Researcher: The target is a bacterial DUF2442 domain-containing protein, or possibly one domain of it: MRTHKVLNITNTKLLDGYRIALSFDDGHQQIVDFTPFLSSSHHPCVRAYLDPSLFAQFDLRHGELVWGDFDLCFPIMDLYNNTLLHDGERLAVA

The starting binder is a nanobody, numbered sequentially rather than by an antibody scheme: QVQLVESGGGLVQAGGSLRLSCAASGSLSGINVMGWYRQAPGKQRELVAAIISEDLIVYADSVKGRFTLSRDNAKNTVYLQMNSLKPEDTAVYYCNVYARGDYWGQGTQVTVSS

Where does it sit?

Modeller: On the target's strands, around N11 to D16, R19, A21 to S23 and Q29 to I31. The nanobody's CDR3 meets N11 to K13, its framework meets L15 and D16, its CDR1 reaches K13 and S23, and its CDR2 lies mainly over Q29 to I31. All structures and binding effects here are inferred by computation, not observed.

Researcher: What does the binder mutation Y98->F do in CDR3?

Modeller: It ranks lower than the starting design. Tyrosine hydrogen-bonds to the target's N11 and T12 backbone while packing against N11 and K13. Phenylalanine still lies along this stretch but, lacking the hydroxyl, makes no hydrogen bonds. The position seems to need a polar group.

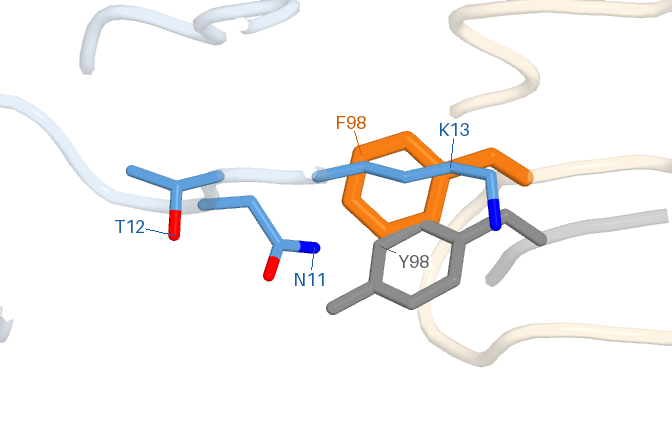
Y98->F beside target N11, T12 and K13, with the old side chain gray, the new one orange and target residues blue. Here and below, any dashes link polar atoms that lie close in one sampled model; a bond that most other predictions lack is treated as absent in the text.

Researcher: And N32->I, in CDR1?

Modeller: Predicted affinity is essentially unchanged. A hydrogen bond to target S23 gives way to contact with target N11, and binder L56 picks up target I31. These may roughly cancel, and the starting design remains the current lead.

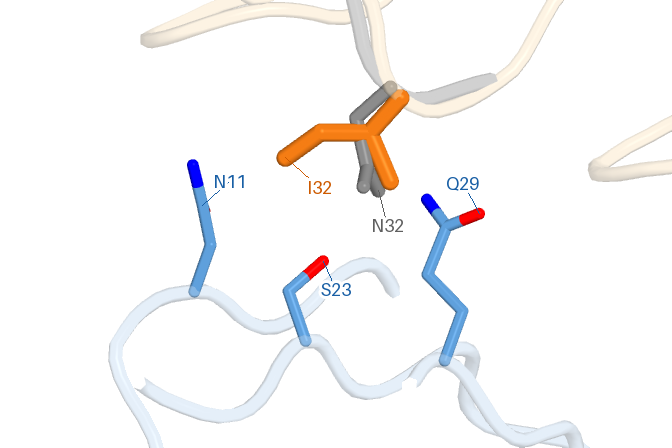
N32->I with target N11, S23 and Q29.

Researcher: How about L56->Y, in CDR2?

Modeller: That is computed to be strongly unfavorable. Leucine rests against the target's Q29 and Q30, whereas the tyrosine variant has no reliable pose. The long, rigid phenol may be hard to accommodate, but there are no trustworthy contacts to confirm that.

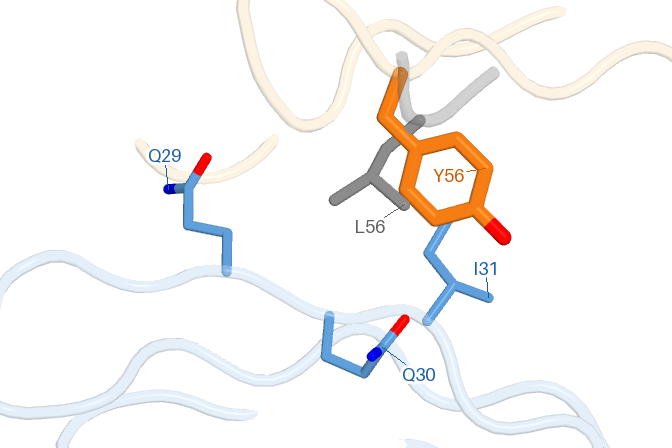
L56->Y with target Q29, Q30 and I31.

Researcher: What happens with N32->Y?

Modeller: It ranks level with the current lead. In place of asparagine's bond to target S23, the ring spreads over N11, A21, L22, S23 and Q29, with hydrogen bonds to the L22 and S23 backbone. However, binder A99 loses its backbone bond to target N11, which may offset the added contact.

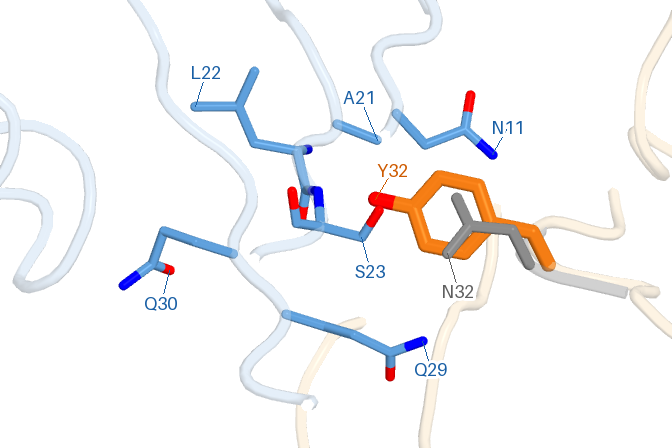
N32->Y with target N11, A21 to S23, Q29 and Q30.

Researcher: And D102->S, in CDR3?

Modeller: Predicted affinity decreases sharply. Aspartate forms a salt bridge with the target's K13, which short, neutral serine cannot reproduce. No convincing complex emerges, suggesting that the charge pair helps anchor the loop.

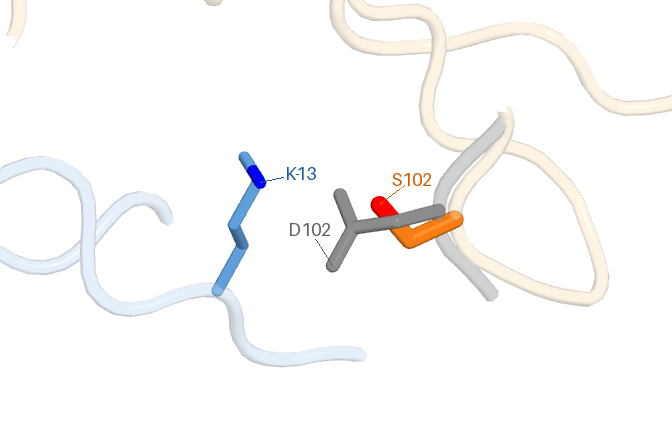
D102->S near target K13, with the variant overlaid on the earlier design's pose.

Researcher: What does V58->P do in CDR2?

Modeller: The ranking hardly moves. Proline covers target I31 as valine does. Binder I52 gains a backbone bond to target Q29, and binder L56 reaches target I31. Meanwhile, binder L47 loses contact with target L15, and binder Y59 and Y98 lose hydrogen bonds to target R19 and N11, respectively. Contacts shift without a net benefit.

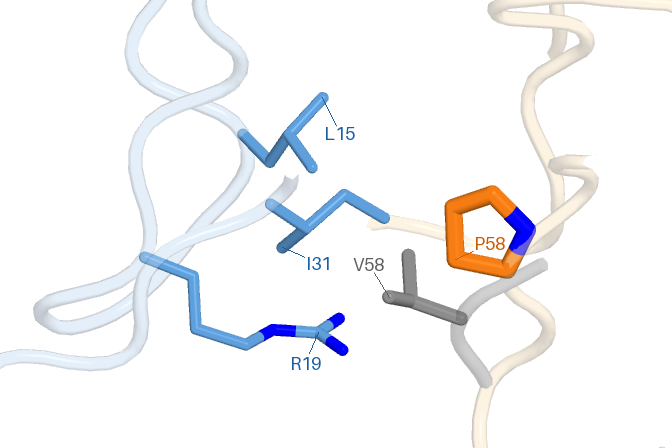
V58->P with target L15, R19 and I31.

Researcher: How does Y98->M fare?

Modeller: The mutation is computed to be unfavorable. Methionine keeps only the packing against target K13, giving up tyrosine's bonds to N11 and T12. As with phenylalanine, hydrophobic contact apparently cannot replace hydrogen bonding here.

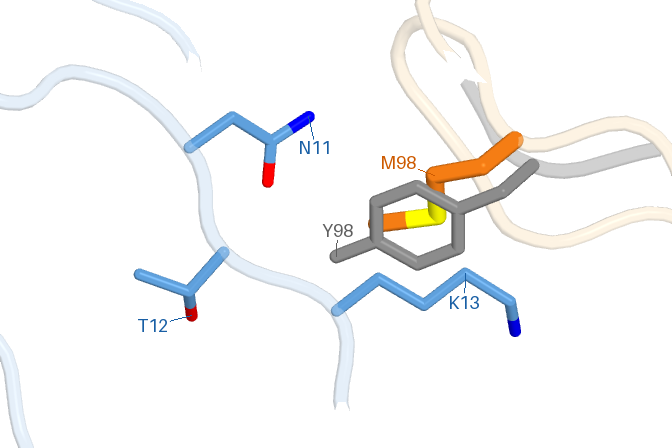
Y98->M with target N11, T12 and K13.

Researcher: And N32->L?

Modeller: Predicted affinity increases, making this the current lead. Leucine gives up the hydrogen bond to target S23 and nestles against N11, T12, A21 and S23. Binder V33 also reaches target L15, and binder L56 reaches target I31, although binder N96 and Y98 lose their bonds to target K13 and N11, respectively. Shape probably matters, since isoleucine is similarly hydrophobic but touches only N11, and tyrosine covers plenty of surface without a gain.

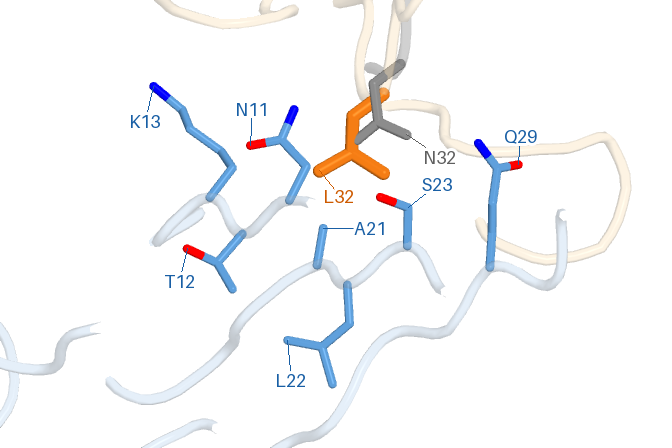
N32->L with target N11 to K13, A21 to S23 and Q29.

Researcher: With L32 in place, what about V33->Y next door?

Modeller: This variant ranks far lower. Valine fits against the target's K13 and L15, while tyrosine leaves the binder without a dependable placement. A large ring plausibly crowds a space suited to a small side chain.

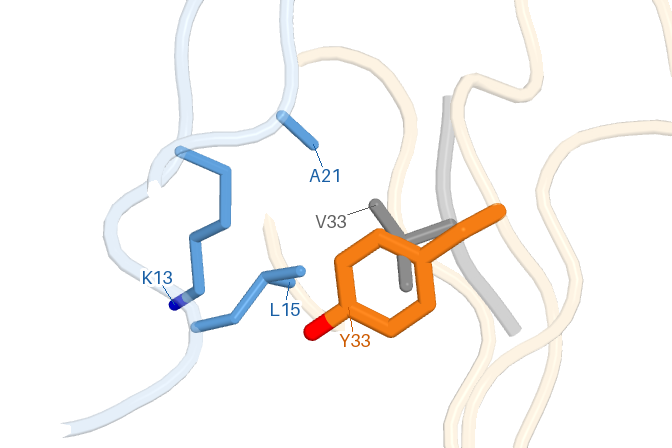
V33->Y with target K13, L15 and A21.

Researcher: And G30->N, also in CDR1?

Modeller: It is computed to be neutral. Glycine only grazes target N11, and asparagine finds no lasting partner. Binder V58 loses a contact with target R19, at no evident cost. Position 30 appears peripheral.

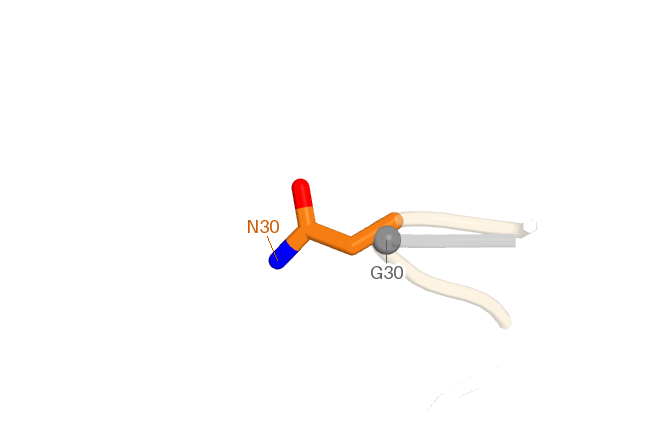
G30->N, with no target residue near enough to be drawn.

Researcher: What does Y98->H do?

Modeller: It ranks higher and joins L32 in the current lead. In the L32 background, tyrosine bonds to the target's T12 backbone and packs against T12 and K13, but lacks the bond to N11. Histidine restores that bond while keeping the T12 bond and K13 packing. Its compact, polar ring seems to supply what phenylalanine and methionine lack, with a better fit than tyrosine here.

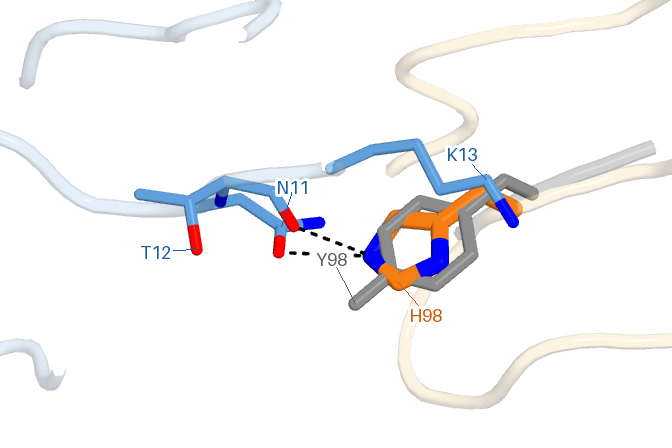
Y98->H with target N11, T12 and K13.

Researcher: How about L56->I on that background?

Modeller: Predicted affinity stays about the same. Leucine touches the target's Q29, Q30 and I31, and isoleucine keeps Q30 and I31. Binder I52 exchanges target A21 for Q30. The two isomers look interchangeable at this position.

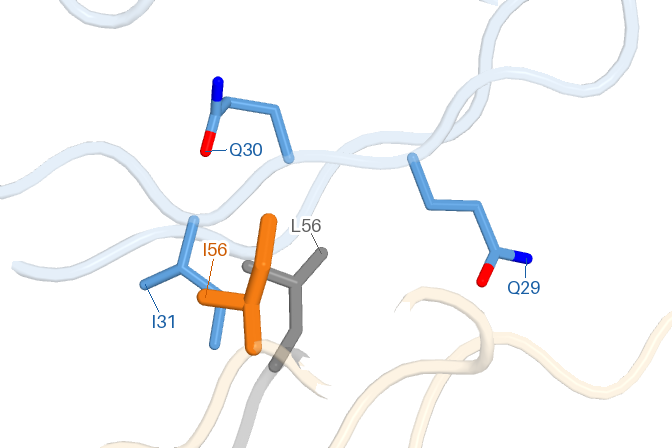
L56->I with target Q29, Q30 and I31.

Researcher: And L56->F?

Modeller: It ranks alongside the current lead. Phenylalanine merely brushes the target residues that leucine packs against, Q29 to I31, and binder I52 again trades target A21 for Q30. Close hydrophobic packing at 56 therefore seems dispensable. Ring size alone cannot explain tyrosine's result either; its hydroxyl or the different background may matter.

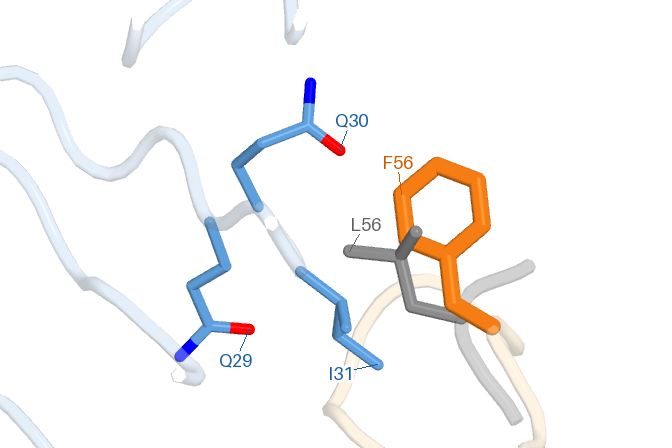
L56->F with target Q29, Q30 and I31.

Researcher: What happens with L32->H?

Modeller: Predicted affinity decreases. Histidine packs against target N11, A21, L22 and S23 and hydrogen-bonds to S23 and the A21 backbone. But leucine's contact with target T12 disappears, as does binder V33's with target L15. The new bonds may not repay the lost packing and the cost of stripping water from a polar ring. Leucine stays.

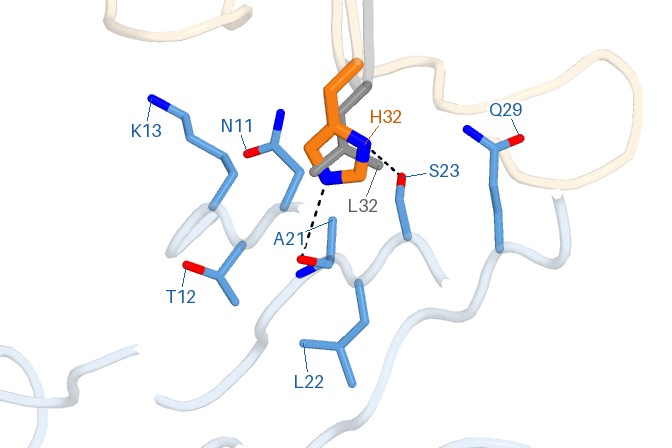
L32->H with target N11 to K13, A21 to S23 and Q29.

Researcher: And I31->L, in the binder's CDR1?

Modeller: The computed effect is negligible. Isoleucine scarcely reaches target Q29, while the leucine variant bonds to it through the binder's backbone. Such a bond needs no particular side chain, and the mutation is not kept.

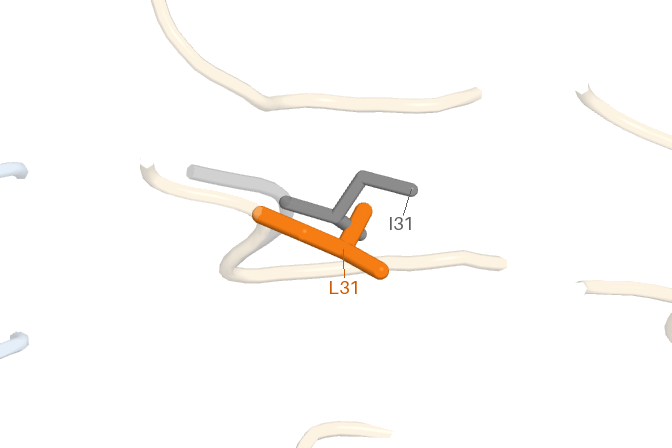
Binder I31->L, with no target residue close enough to appear.

Researcher: What about L56->N + I57->T, in CDR2?

Modeller: The pair is computed to be favorable and enters the current lead. Asparagine gives up leucine's packing on target Q29 and Q30, hydrogen-bonds to Q30 and still touches I31. Position 57 has no persistent target contact before or after. Binder I52 moves from target A21 to Q30, as it also does in the neutral isoleucine and phenylalanine variants at 56. An amide is a sensible partner for glutamine, but neither mutation appears alone, so the gain belongs to the pair.

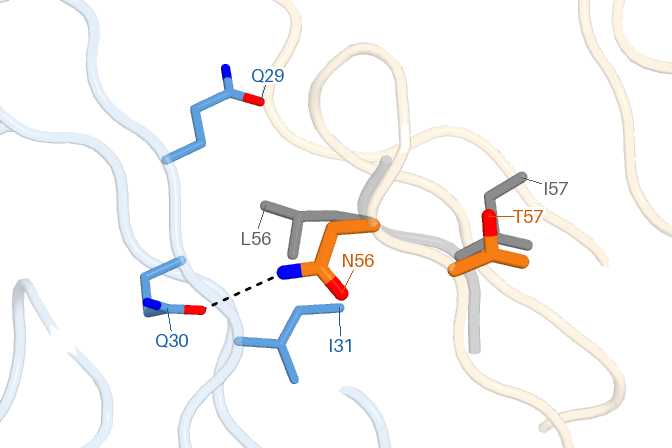
L56->N + I57->T with target Q29, Q30 and I31.

Researcher: Which design is best overall?

Modeller: The one carrying N32->L + Y98->H + L56->N + I57->T, which ranks far higher than the start and has a confidently predicted interface: QVQLVESGGGLVQAGGSLRLSCAASGSLSGILVMGWYRQAPGKQRELVAAIISEDNTVYADSVKGRFTLSRDNAKNTVYLQMNSLKPEDTAVYYCNVHARGDYWGQGTQVTVSS

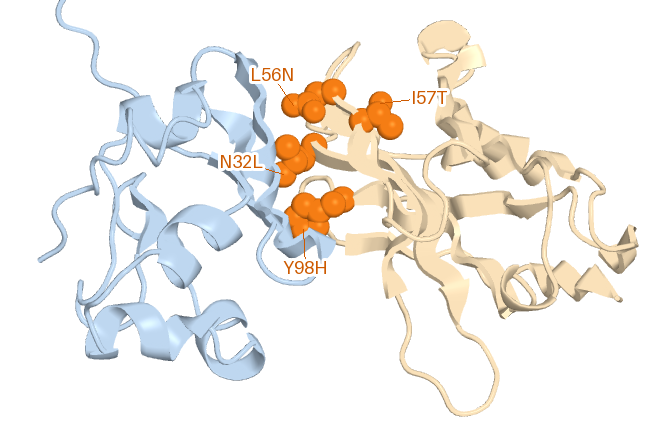
The whole final complex, with the target pale blue, the binder pale orange and side chains that differ from the start as orange spheres.

Researcher: So what does this target want from a binder?

Modeller: The predictions favor leucine at binder position 32, fitted against target N11, T12, A21 to S23 and Q29, beside a small hydrophobic residue at 33 against K13 and L15. In CDR3, they favor a hydrogen-bonding ring at 98, preferably histidine, for target N11 and T12, and aspartate at 102 for K13. In CDR2, they favor asparagine at 56, facing target Q30, together with threonine at 57.

Binder I52 and V58 cover target I31, while framework Y37 and L47 hold the L15 and D16 region. The backbones of binder I31 and S53 bond to target Q29, and that of A99 to N11.

The predictions argue against tyrosine at 33 or 56, losing the charge at 102, nonpolar side chains at 98, and histidine in place of leucine at 32. Extra contacts alone do not ensure a higher ranking; the side chain's shape and polarity need to suit its patch of the target.